# Side-chain swaps in an antibody Fv against a DUF4404 protein

The target is a DUF4404 domain-containing protein from Thalassospira.

Target sequence: MSDLTNMIAAAIEAFNTIDAKYQMADINTQAKLSDTRNQAATALVKLRDKQLEQDTSINEADIAEMDQLTAQIKNGAALQKDFADFLGILAKYVAV

Starting Fv, numbered sequentially along each chain: VH: EVQLVESGGGLVQPGGSLRLSCAASGFTDDIYFIHWVRQSPGKGLEWVARIIPLSDSTRYADSVKGRFTISADTSKNTAYLQMNSLRAEDTAIYYCSRNTVMTGQAMDYWGQGTLVTVSS VL: DIQMTQSPILLSASVGDRVTITCRASQDIGNQLAWYQQRTNGSPRLLIYSASSLHSGVPSRFSGSRSGTDFTLTISSLQPEDIADYYCQQTYSYPFTFGAGTKVEIK

In silico complex, binder last:
Amino acid sequence: MSDLTNMIAAAIEAFNTIDAKYQMADINTQAKLSDTRNQAATALVKLRDKQLEQDTSINEADIAEMDQLTAQIKNGAALQKDFADFLGILAKYVAV
Amino acid sequence: EVQLVESGGGLVQPGGSLRLSCAASGFTDDIYFIHWVRQSPGKGLEWVARIIPLSDSTRYADSVKGRFTISADTSKNTAYLQMNSLRAEDTAIYYCSRNTVMTGQAMDYWGQGTLVTVSS
Amino acid sequence: DIQMTQSPILLSASVGDRVTITCRASQDIGNQLAWYQQRTNGSPRLLIYSASSLHSGVPSRFSGSRSGTDFTLTISSLQPEDIADYYCQQTYSYPFTFGAGTKVEIK
């Protein structure tokens, strides 16, 4: 499997884990973080769109960092931090 | 408008300490990155450290690990660089810069810089 | 660390000339390269991000391109206000390293 395919899979898992926490948050937290969530969702869409481009270089260390983020999310890290770290990993590859 | 203003530079002896400040204003994004980048005649532009203020996630250049600490206070819109055990090779103009997720990790705004001189 | 080799070190050209500055990465960095302008006594200013995307407010005479690990900044018609130092920076891997710079002057 290509590094791009592995990164997309890791990013989907991370985003879905963060989004599950977002959907369980109170309405004030959802309102505060809705734009940040939309940025994360857009970043994921743009990352998936890169499969249409043949020359995308993914740093393998970023795949590992995305997997580590998913593990931290499941351990109850703050939702705002989770979105910031998700976007921090993807910012190299997409512009949101 | 987006502005970054550095302060805290000065003359210090080797082994000394300084704390730089980066006061930010005009940011509209909740997710952003603050970097310190230094510039000297001998080494040119050198990336030093980065923080994601909302998560306190940090990265450092090997040349400053253990000596410098980047931090942020989001309530004051200010980032800091604590520099300890300063050496002559740390002499440079120190810039703070930022990026958001809009520019692919490229730094879209920079402050005016603050001079740090490490000399006996 | 990824080394960024920038050339030329000094470029003299006339107003209206097409100017080309190059930057070579020591390994594949994809399109994760930025170009900055720094005028005398000024701070760096972002021109190009992601190898070829023009930053907001930058004149359209600036453009960027990539061929493998070779990156090019082009000024299609040099203007007097383009007198500055120009730097590339890779944003693929920490530490985010810069080229040594190109000084552009009017002859």

Nothing here has been measured at the bench: the structures and the changes in binding all come from computation.

## Heavy F33N

With heavy F33N, computed binding goes down sharply. In the starting design, Phe33 of CDR-H1 lies against target Gly88 and Ala91, whereas the Asn mutant cannot be placed on the target with confidence. Such small residues leave a flat patch on a helix, which an aromatic ring probably covers much better than a short polar amide.

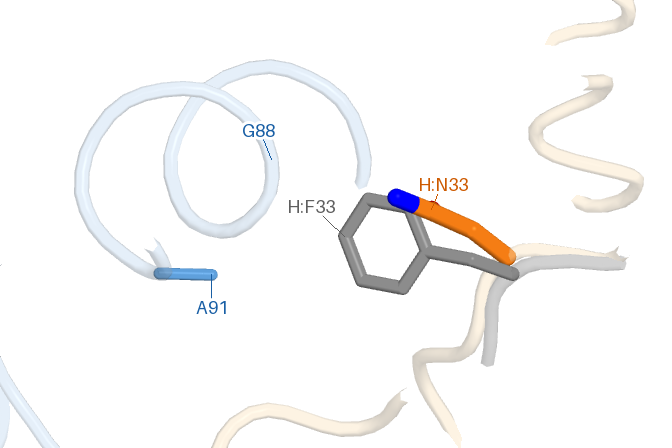
Heavy F33N laid onto the earlier pose, with the old side chain in gray, the new one in orange, and target Gly88 and Ala91 in blue. Here and below, any dashes link polar atoms that lie close in one sampled model; only those that persist from model to model count as bonds in the text.

## Heavy Q105N

Heavy Q105N comes out far behind the starting design in the prediction. Gln105 in CDR-H3 rests on target Ala91 and Lys92, and the mutant has no reliable bound structure. Asn keeps the amide but holds it one methylene closer to the backbone, where it may fit poorly against that helix.

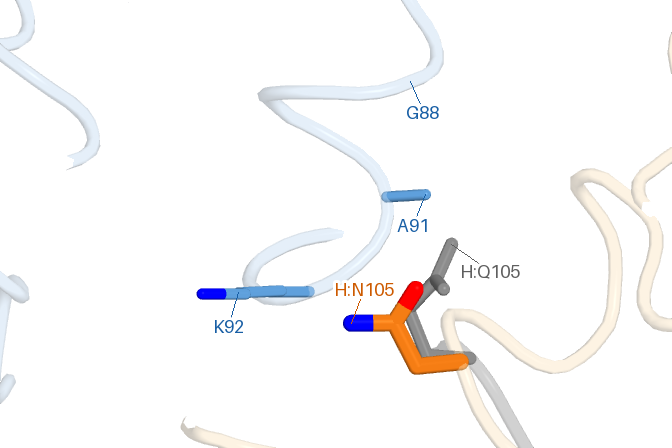
Heavy Q105N laid onto the earlier pose, near target Gly88, Ala91 and Lys92.

## Heavy F33D/light T91S

Predicted binding is much weaker for heavy F33D/light T91S, and no dependable complex emerges. The ring that covers target Gly88 and Ala91 gives way to a carboxylate, which is costly to bury. Light Thr91 in CDR-L3 only grazes target Lys92, so the heavy swap is the likelier cause, though this pair cannot separate them.

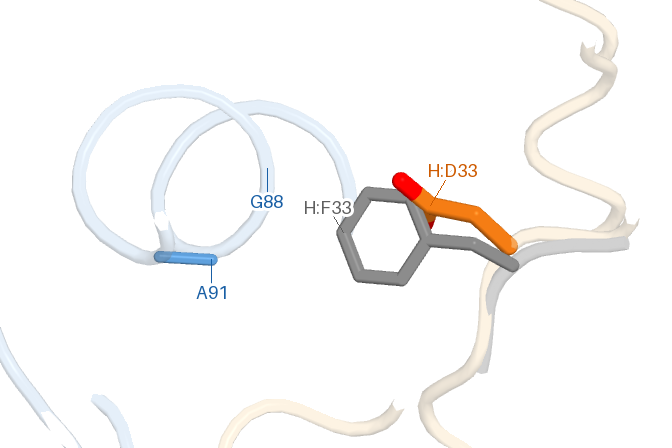
Heavy F33D laid onto the earlier pose, beside target Gly88 and Ala91.

## Heavy D29N/light Y49H

Heavy D29N/light Y49H leaves computed binding about level, so the starting design remains the current lead. Heavy Asp29 in CDR-H1 brushes target Gln39, while Asn makes no lasting contact. In the light framework, Tyr49 has no steady partner and His just reaches target Ala95. Light Tyr92 also gains a hydrogen bond to the backbone of target Ile58. Both swaps appear too peripheral to matter much.

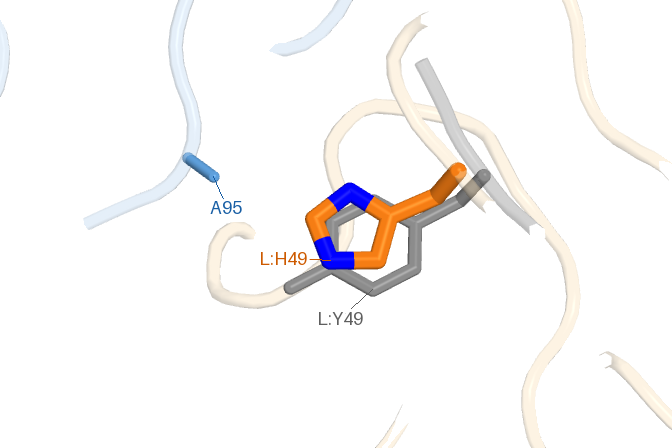
Light Y49H next to target Ala95.

## Light F96L

Light F96L makes predicted binding far weaker. Phe96 in CDR-L3 presses against target Lys92, and with Leu the placement of the Fv becomes uncertain. Lysine has a long hydrocarbon stem and a positive tip, both of which pair well with an aromatic face. Leu is hydrophobic but offers no such face, which may explain the loss.

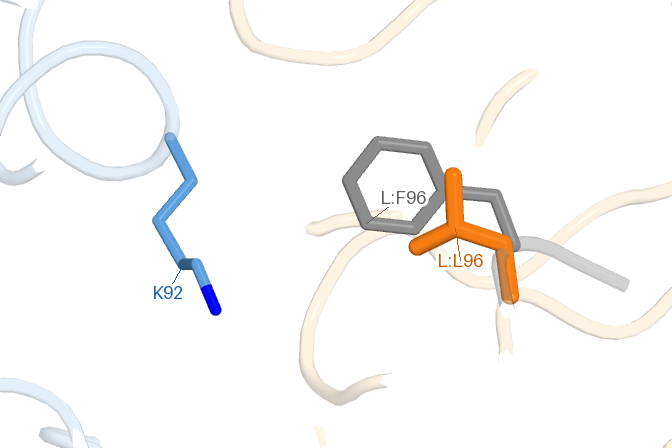
Light F96L beside target Lys92.

## Light Y92F

With light Y92F, computed binding goes up sharply, and this mutant becomes the current lead. Tyr92 in CDR-L3 sits against target Ser57 and Asn59, and its backbone hydrogen bonds to target Lys92. Phe keeps all of that, adds packing on target Ile58, and forms a further hydrogen bond from its backbone to Asn59.

Only the hydroxyl has been removed. Plausibly, the bare ring can settle closer to this target loop and its nonpolar Ile58 without having to bury a polar group.

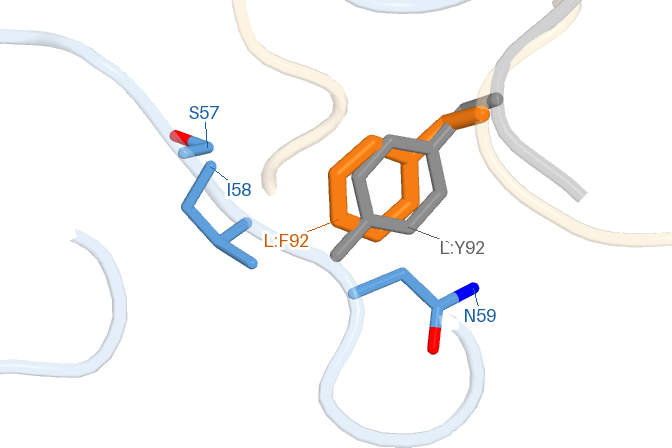
Light Y92F against target Ser57, Ile58 and Asn59.

## Heavy I31D/light S93R

The heavy I31D/light S93R mutant falls far behind the current lead in the prediction, with no trustworthy pose. Heavy Ile31 in CDR-H1 contacts target Ala84 and Leu87, a nonpolar patch that should suit Asp poorly. Light Ser93 in CDR-L3 skims target Asn59 and Lys92, so Arg could bring crowding and charge repulsion there. Either swap, or both, could be responsible.

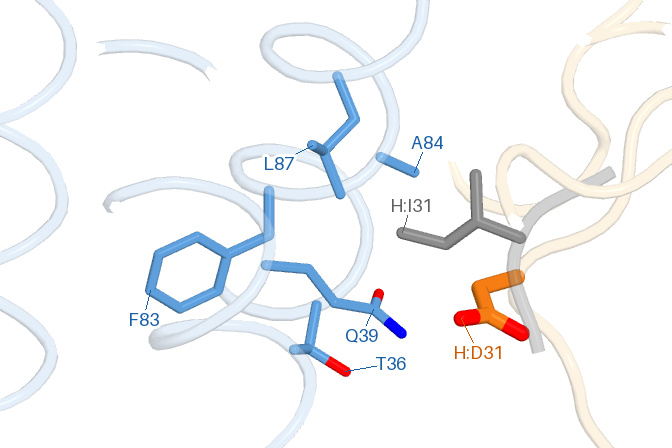
Heavy I31D among target Thr36, Gln39, Phe83, Ala84 and Leu87.

## Heavy I31N

Predicted binding is weaker with heavy I31N. Ile reaches both target Ala84 and Leu87, but Asn holds on to Ala84 alone. Since Asn is neutral, charge is evidently not needed to hurt this position; losing nonpolar contact with Leu87 seems to be enough.

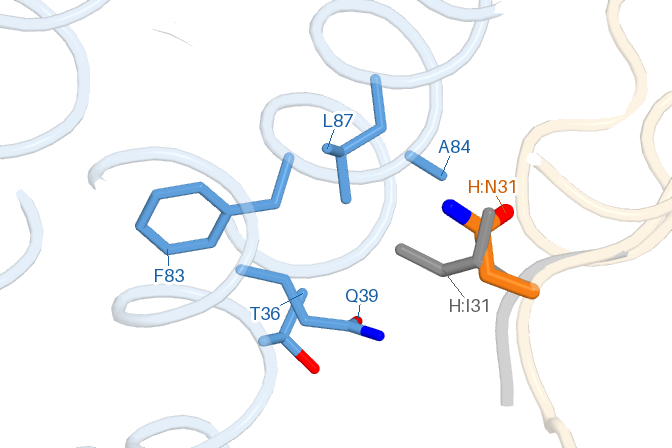
Heavy I31N with target Ala84, Leu87 and their neighbors.

## Heavy I31F/M102S

Heavy I31F/M102S comes out ahead in the prediction, and both swaps join light Y92F in the current lead. Phe31 retains the contacts Ile makes with target Ala84 and Leu87 and extends to Gly88. The backbone of heavy Leu54 also picks up a hydrogen bond to target Gln80. At position 102 in CDR-H3, Met and Ser alike make only glancing contact with target Ala95 and Val96.

The contacts point to the ring covering more of the helix, but the swaps arrive together, so a contribution from Ser102 cannot be excluded.

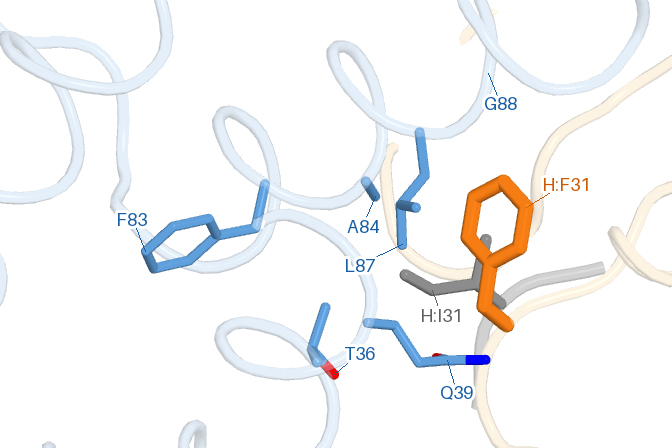
Heavy I31F facing target Ala84, Leu87 and Gly88.

## Heavy F31S

Computed binding drops steeply with heavy F31S. Where Phe spans target Ala84, Leu87 and Gly88, Ser hardly reaches Leu87, and the hydrogen bond from the heavy Leu54 backbone to target Gln80 disappears. Heavy Val101 now leans on Leu87, which apparently cannot make up for the ring. This single swap supports a real role for Phe31.

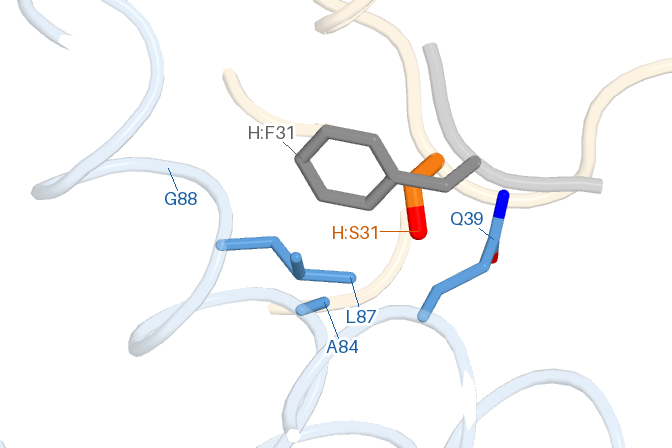
Heavy F31S near target Gln39, Ala84, Leu87 and Gly88.

## Heavy S57R

Heavy S57R comes out behind in the prediction. In the current lead, this CDR-H2 serine hydrogen bonds to target Lys81 and Asp85. Arg trades those bonds for a salt bridge with target Glu65 and brings its positive charge close to Lys81. The repulsion and lost bonds likely outweigh the new bridge, a reminder to check every charged neighbor when adding a charge.

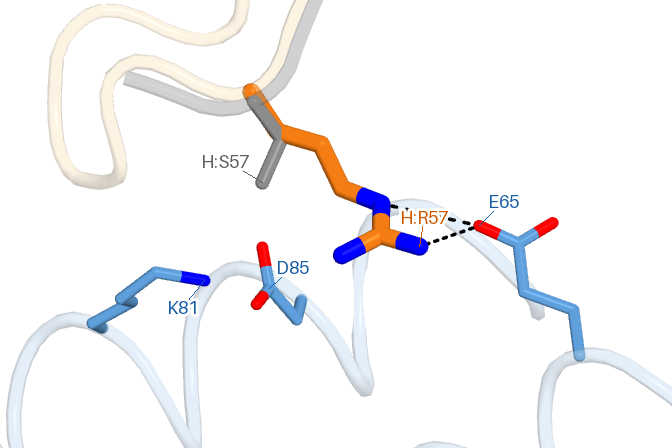
Heavy S57R with target Glu65, Lys81 and Asp85.

## Heavy Q105G

Predicted binding is stronger with heavy Q105G, which is carried into the current lead. The packing of Gln against target Ala91 and Lys92 gives way to a backbone-to-backbone hydrogen bond between Gly105 and Ala91. Neighboring heavy Gly104 forms the same kind of bond with target Val94, and light Gln32 gains packing against target Tyr93.

Shortening this side chain to Asn and removing it altogether thus have opposite effects. A reasonable reading is that Gly, being tiny and flexible, lets the CDR-H3 main chain approach the target, while Asn spoils the fit of Gln without freeing that space.

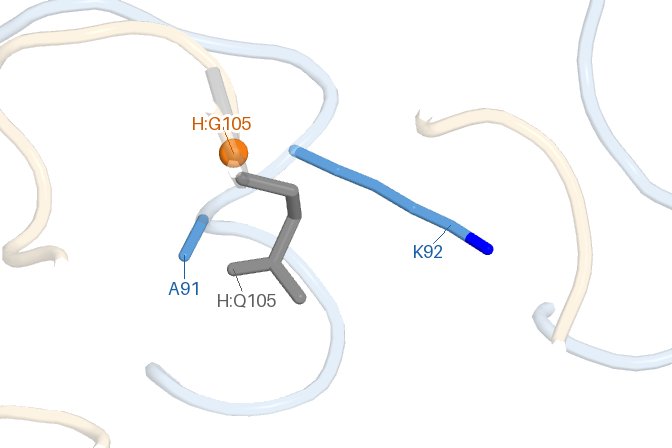
Heavy Q105G beside target Ala91 and Lys92.

## Heavy F31L/light T91S

For heavy F31L/light T91S, computed binding goes down. Leu31 still touches target Ala84 and Leu87 but misses Gly88, while light Ser91 grazes target Lys92 just as Thr does. Elsewhere in the heavy chain, Val101 stops packing on target Ala91, and the backbone hydrogen bonds from Leu54 to target Gln80 and from Gly104 to target Val94 are lost. The ring may help seat the other heavy loops, although the light swap could share the blame.

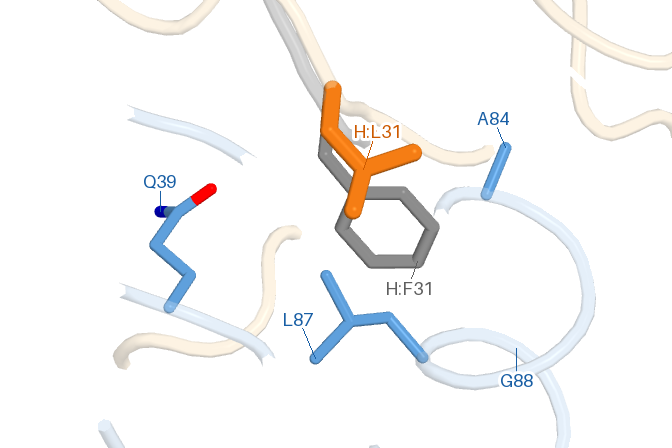
Heavy F31L near target Gln39, Ala84, Leu87 and Gly88.

## Heavy L54V/G105E

Heavy L54V/G105E lands far behind the current lead in the prediction. Leu54 in CDR-H2 lies on target Gln80 and Ala84 and bonds to Gln80 through its backbone; the shorter Val scarcely reaches either. Glu105 restores side-chain contact with target Ala91 and Lys92 but gives up the backbone bond to Ala91.

Also gone are the hydrogen bonds from heavy Gly104 to target Val94 and heavy Ser57 to target Asp85, and the packing of light Gln32 on target Tyr93. This looks like a reversal of Q105G combined with a looser CDR-H2, in unknown proportions.

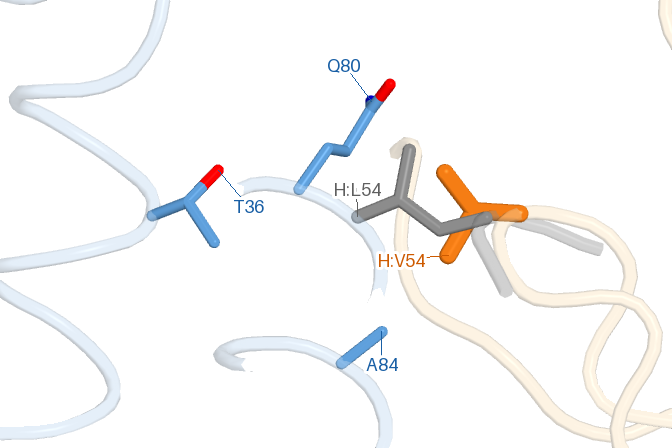
Heavy L54V with target Thr36, Gln80 and Ala84.

## Heavy L54T/V101K

Predicted binding is far weaker with heavy L54T/V101K, and the complex cannot be modelled with confidence. Val101 in CDR-H3 nestles against target Ala91 and Val96 and pairs its backbone with that of Val96. Lys would put a long, charged chain in that nonpolar spot, while Thr54 would offer less surface than Leu to target Gln80 and Ala84. Both are plausible causes, and neither is isolated.

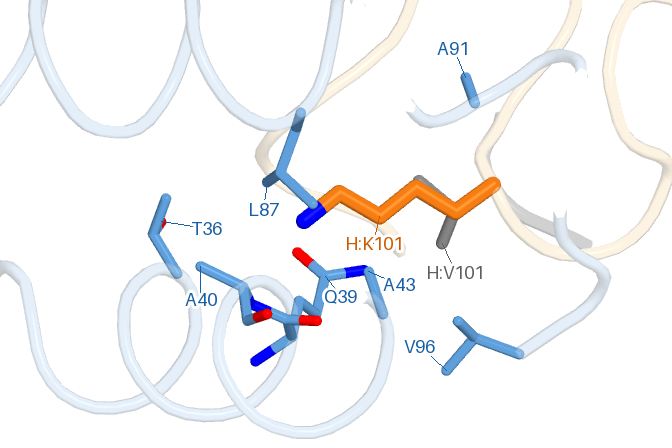
Heavy V101K laid onto the earlier pose, among target residues including Leu87, Ala91 and Val96.

## Heavy G104D

Heavy G104D sends computed binding down a long way. Gly104 shares a main-chain hydrogen bond with target Val94, whereas Asp has no persistent contact with the target. This stretch of CDR-H3 probably needs a close approach or a backbone shape that a charged side chain disrupts.

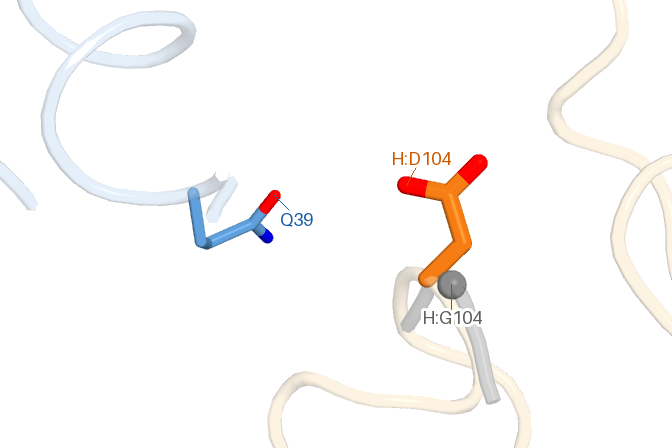
Heavy G104D near target Gln39, with the old binder laid onto the new pose.

## Heavy F31Y

The heavy F31Y mutant comes out far behind in the prediction. Tyr keeps the packing on target Ala84 and Leu87 and hydrogen bonds to the backbone of Ala84 and Gly88, but no longer packs against Gly88. Heavy Ser57 loses its bond to target Asp85, heavy Val101 its packing on target Ala91, and heavy Gly104 its bond to target Val94.

Making room for the hydroxyl seems to shift the heavy loops, so the new hydrogen bonds come at the expense of the wider fit.

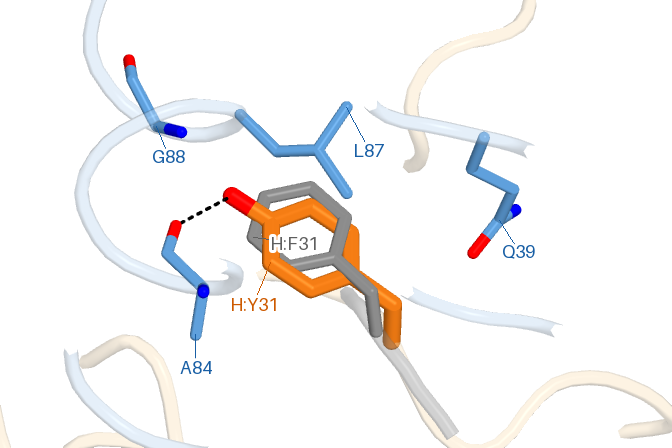
Heavy F31Y facing target Gln39, Ala84, Leu87 and Gly88.

## Heavy D30E

Predicted binding is essentially unchanged by heavy D30E, and the current lead stays. Asp30 in CDR-H1 only brushes target Thr36, while the longer Glu hydrogen bonds to it. A bond at the rim competes with water and restrains a flexible side chain, which may be why it brings no clear gain.

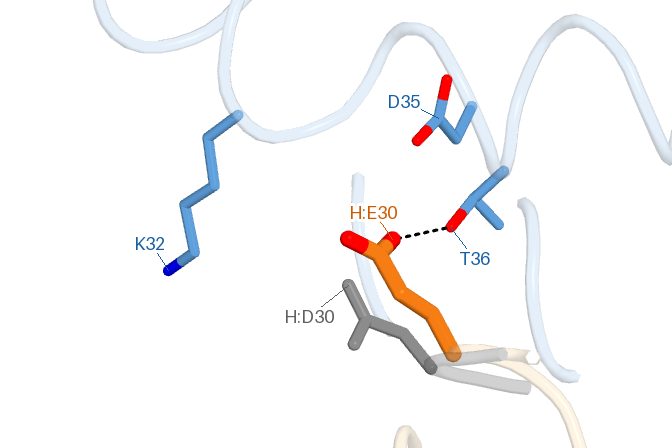
Heavy D30E beside target Lys32, Asp35 and Thr36.

## The final design and what this target wants

The best design overall carries heavy I31F/M102S/Q105G and light Y92F. Its predicted binding is much stronger than that of the starting Fv, and its interface is modelled with confidence.

Final sequence: VH: EVQLVESGGGLVQPGGSLRLSCAASGFTDDFYFIHWVRQSPGKGLEWVARIIPLSDSTRYADSVKGRFTISADTSKNTAYLQMNSLRAEDTAIYYCSRNTVSTGGAMDYWGQGTLVTVSS VL: DIQMTQSPILLSASVGDRVTITCRASQDIGNQLAWYQQRTNGSPRLLIYSASSLHSGVPSRFSGSRSGTDFTLTISSLQPEDIADYYCQQTFSYPFTFGAGTKVEIK

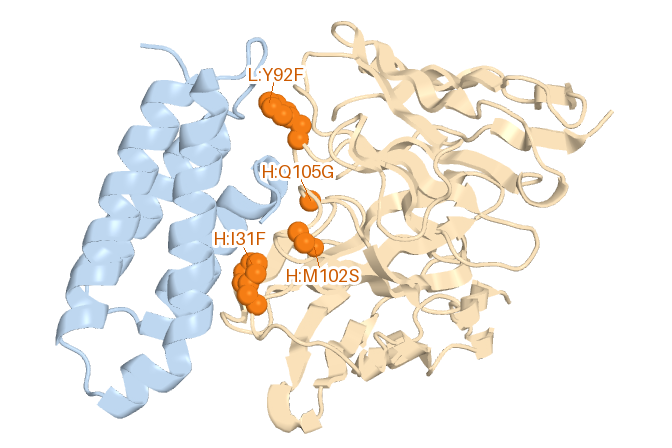
The final complex, with the target in pale blue, the Fv in pale orange, and side chains that differ from the start as orange spheres.

The predictions favor nonpolar cover for the target helix face formed by Ala84, Leu87, Gly88 and Ala91. That means Phe at heavy 31 and 33, flanked by heavy Leu54 and Val101, though the evidence for the latter pair comes only from double mutants. In CDR-H3 they favor Gly at heavy 104 and 105, where the main chain bonds directly to target Val94 and Ala91.

On the light chain, they favor Phe92 against the target loop from Ser57 to Asn59, and Phe96 against target Lys92. Polar contacts complete the modelled interface: heavy Ser55 and Ser57 bond to target Asp85, heavy Arg59 pairs with target Glu65, and light Arg66 with target Asp55. Of these, only heavy Ser57 is tested by a swap.

The predictions argue against small polar or charged residues over the nonpolar helix face, a ring hydroxyl at heavy 31 or light 92, side chains on the CDR-H3 glycines, and positive charge beside target Lys81. An extra hydrogen bond or salt bridge is not enough by itself; the computed gains come where packing and backbone hydrogen bonding improve together.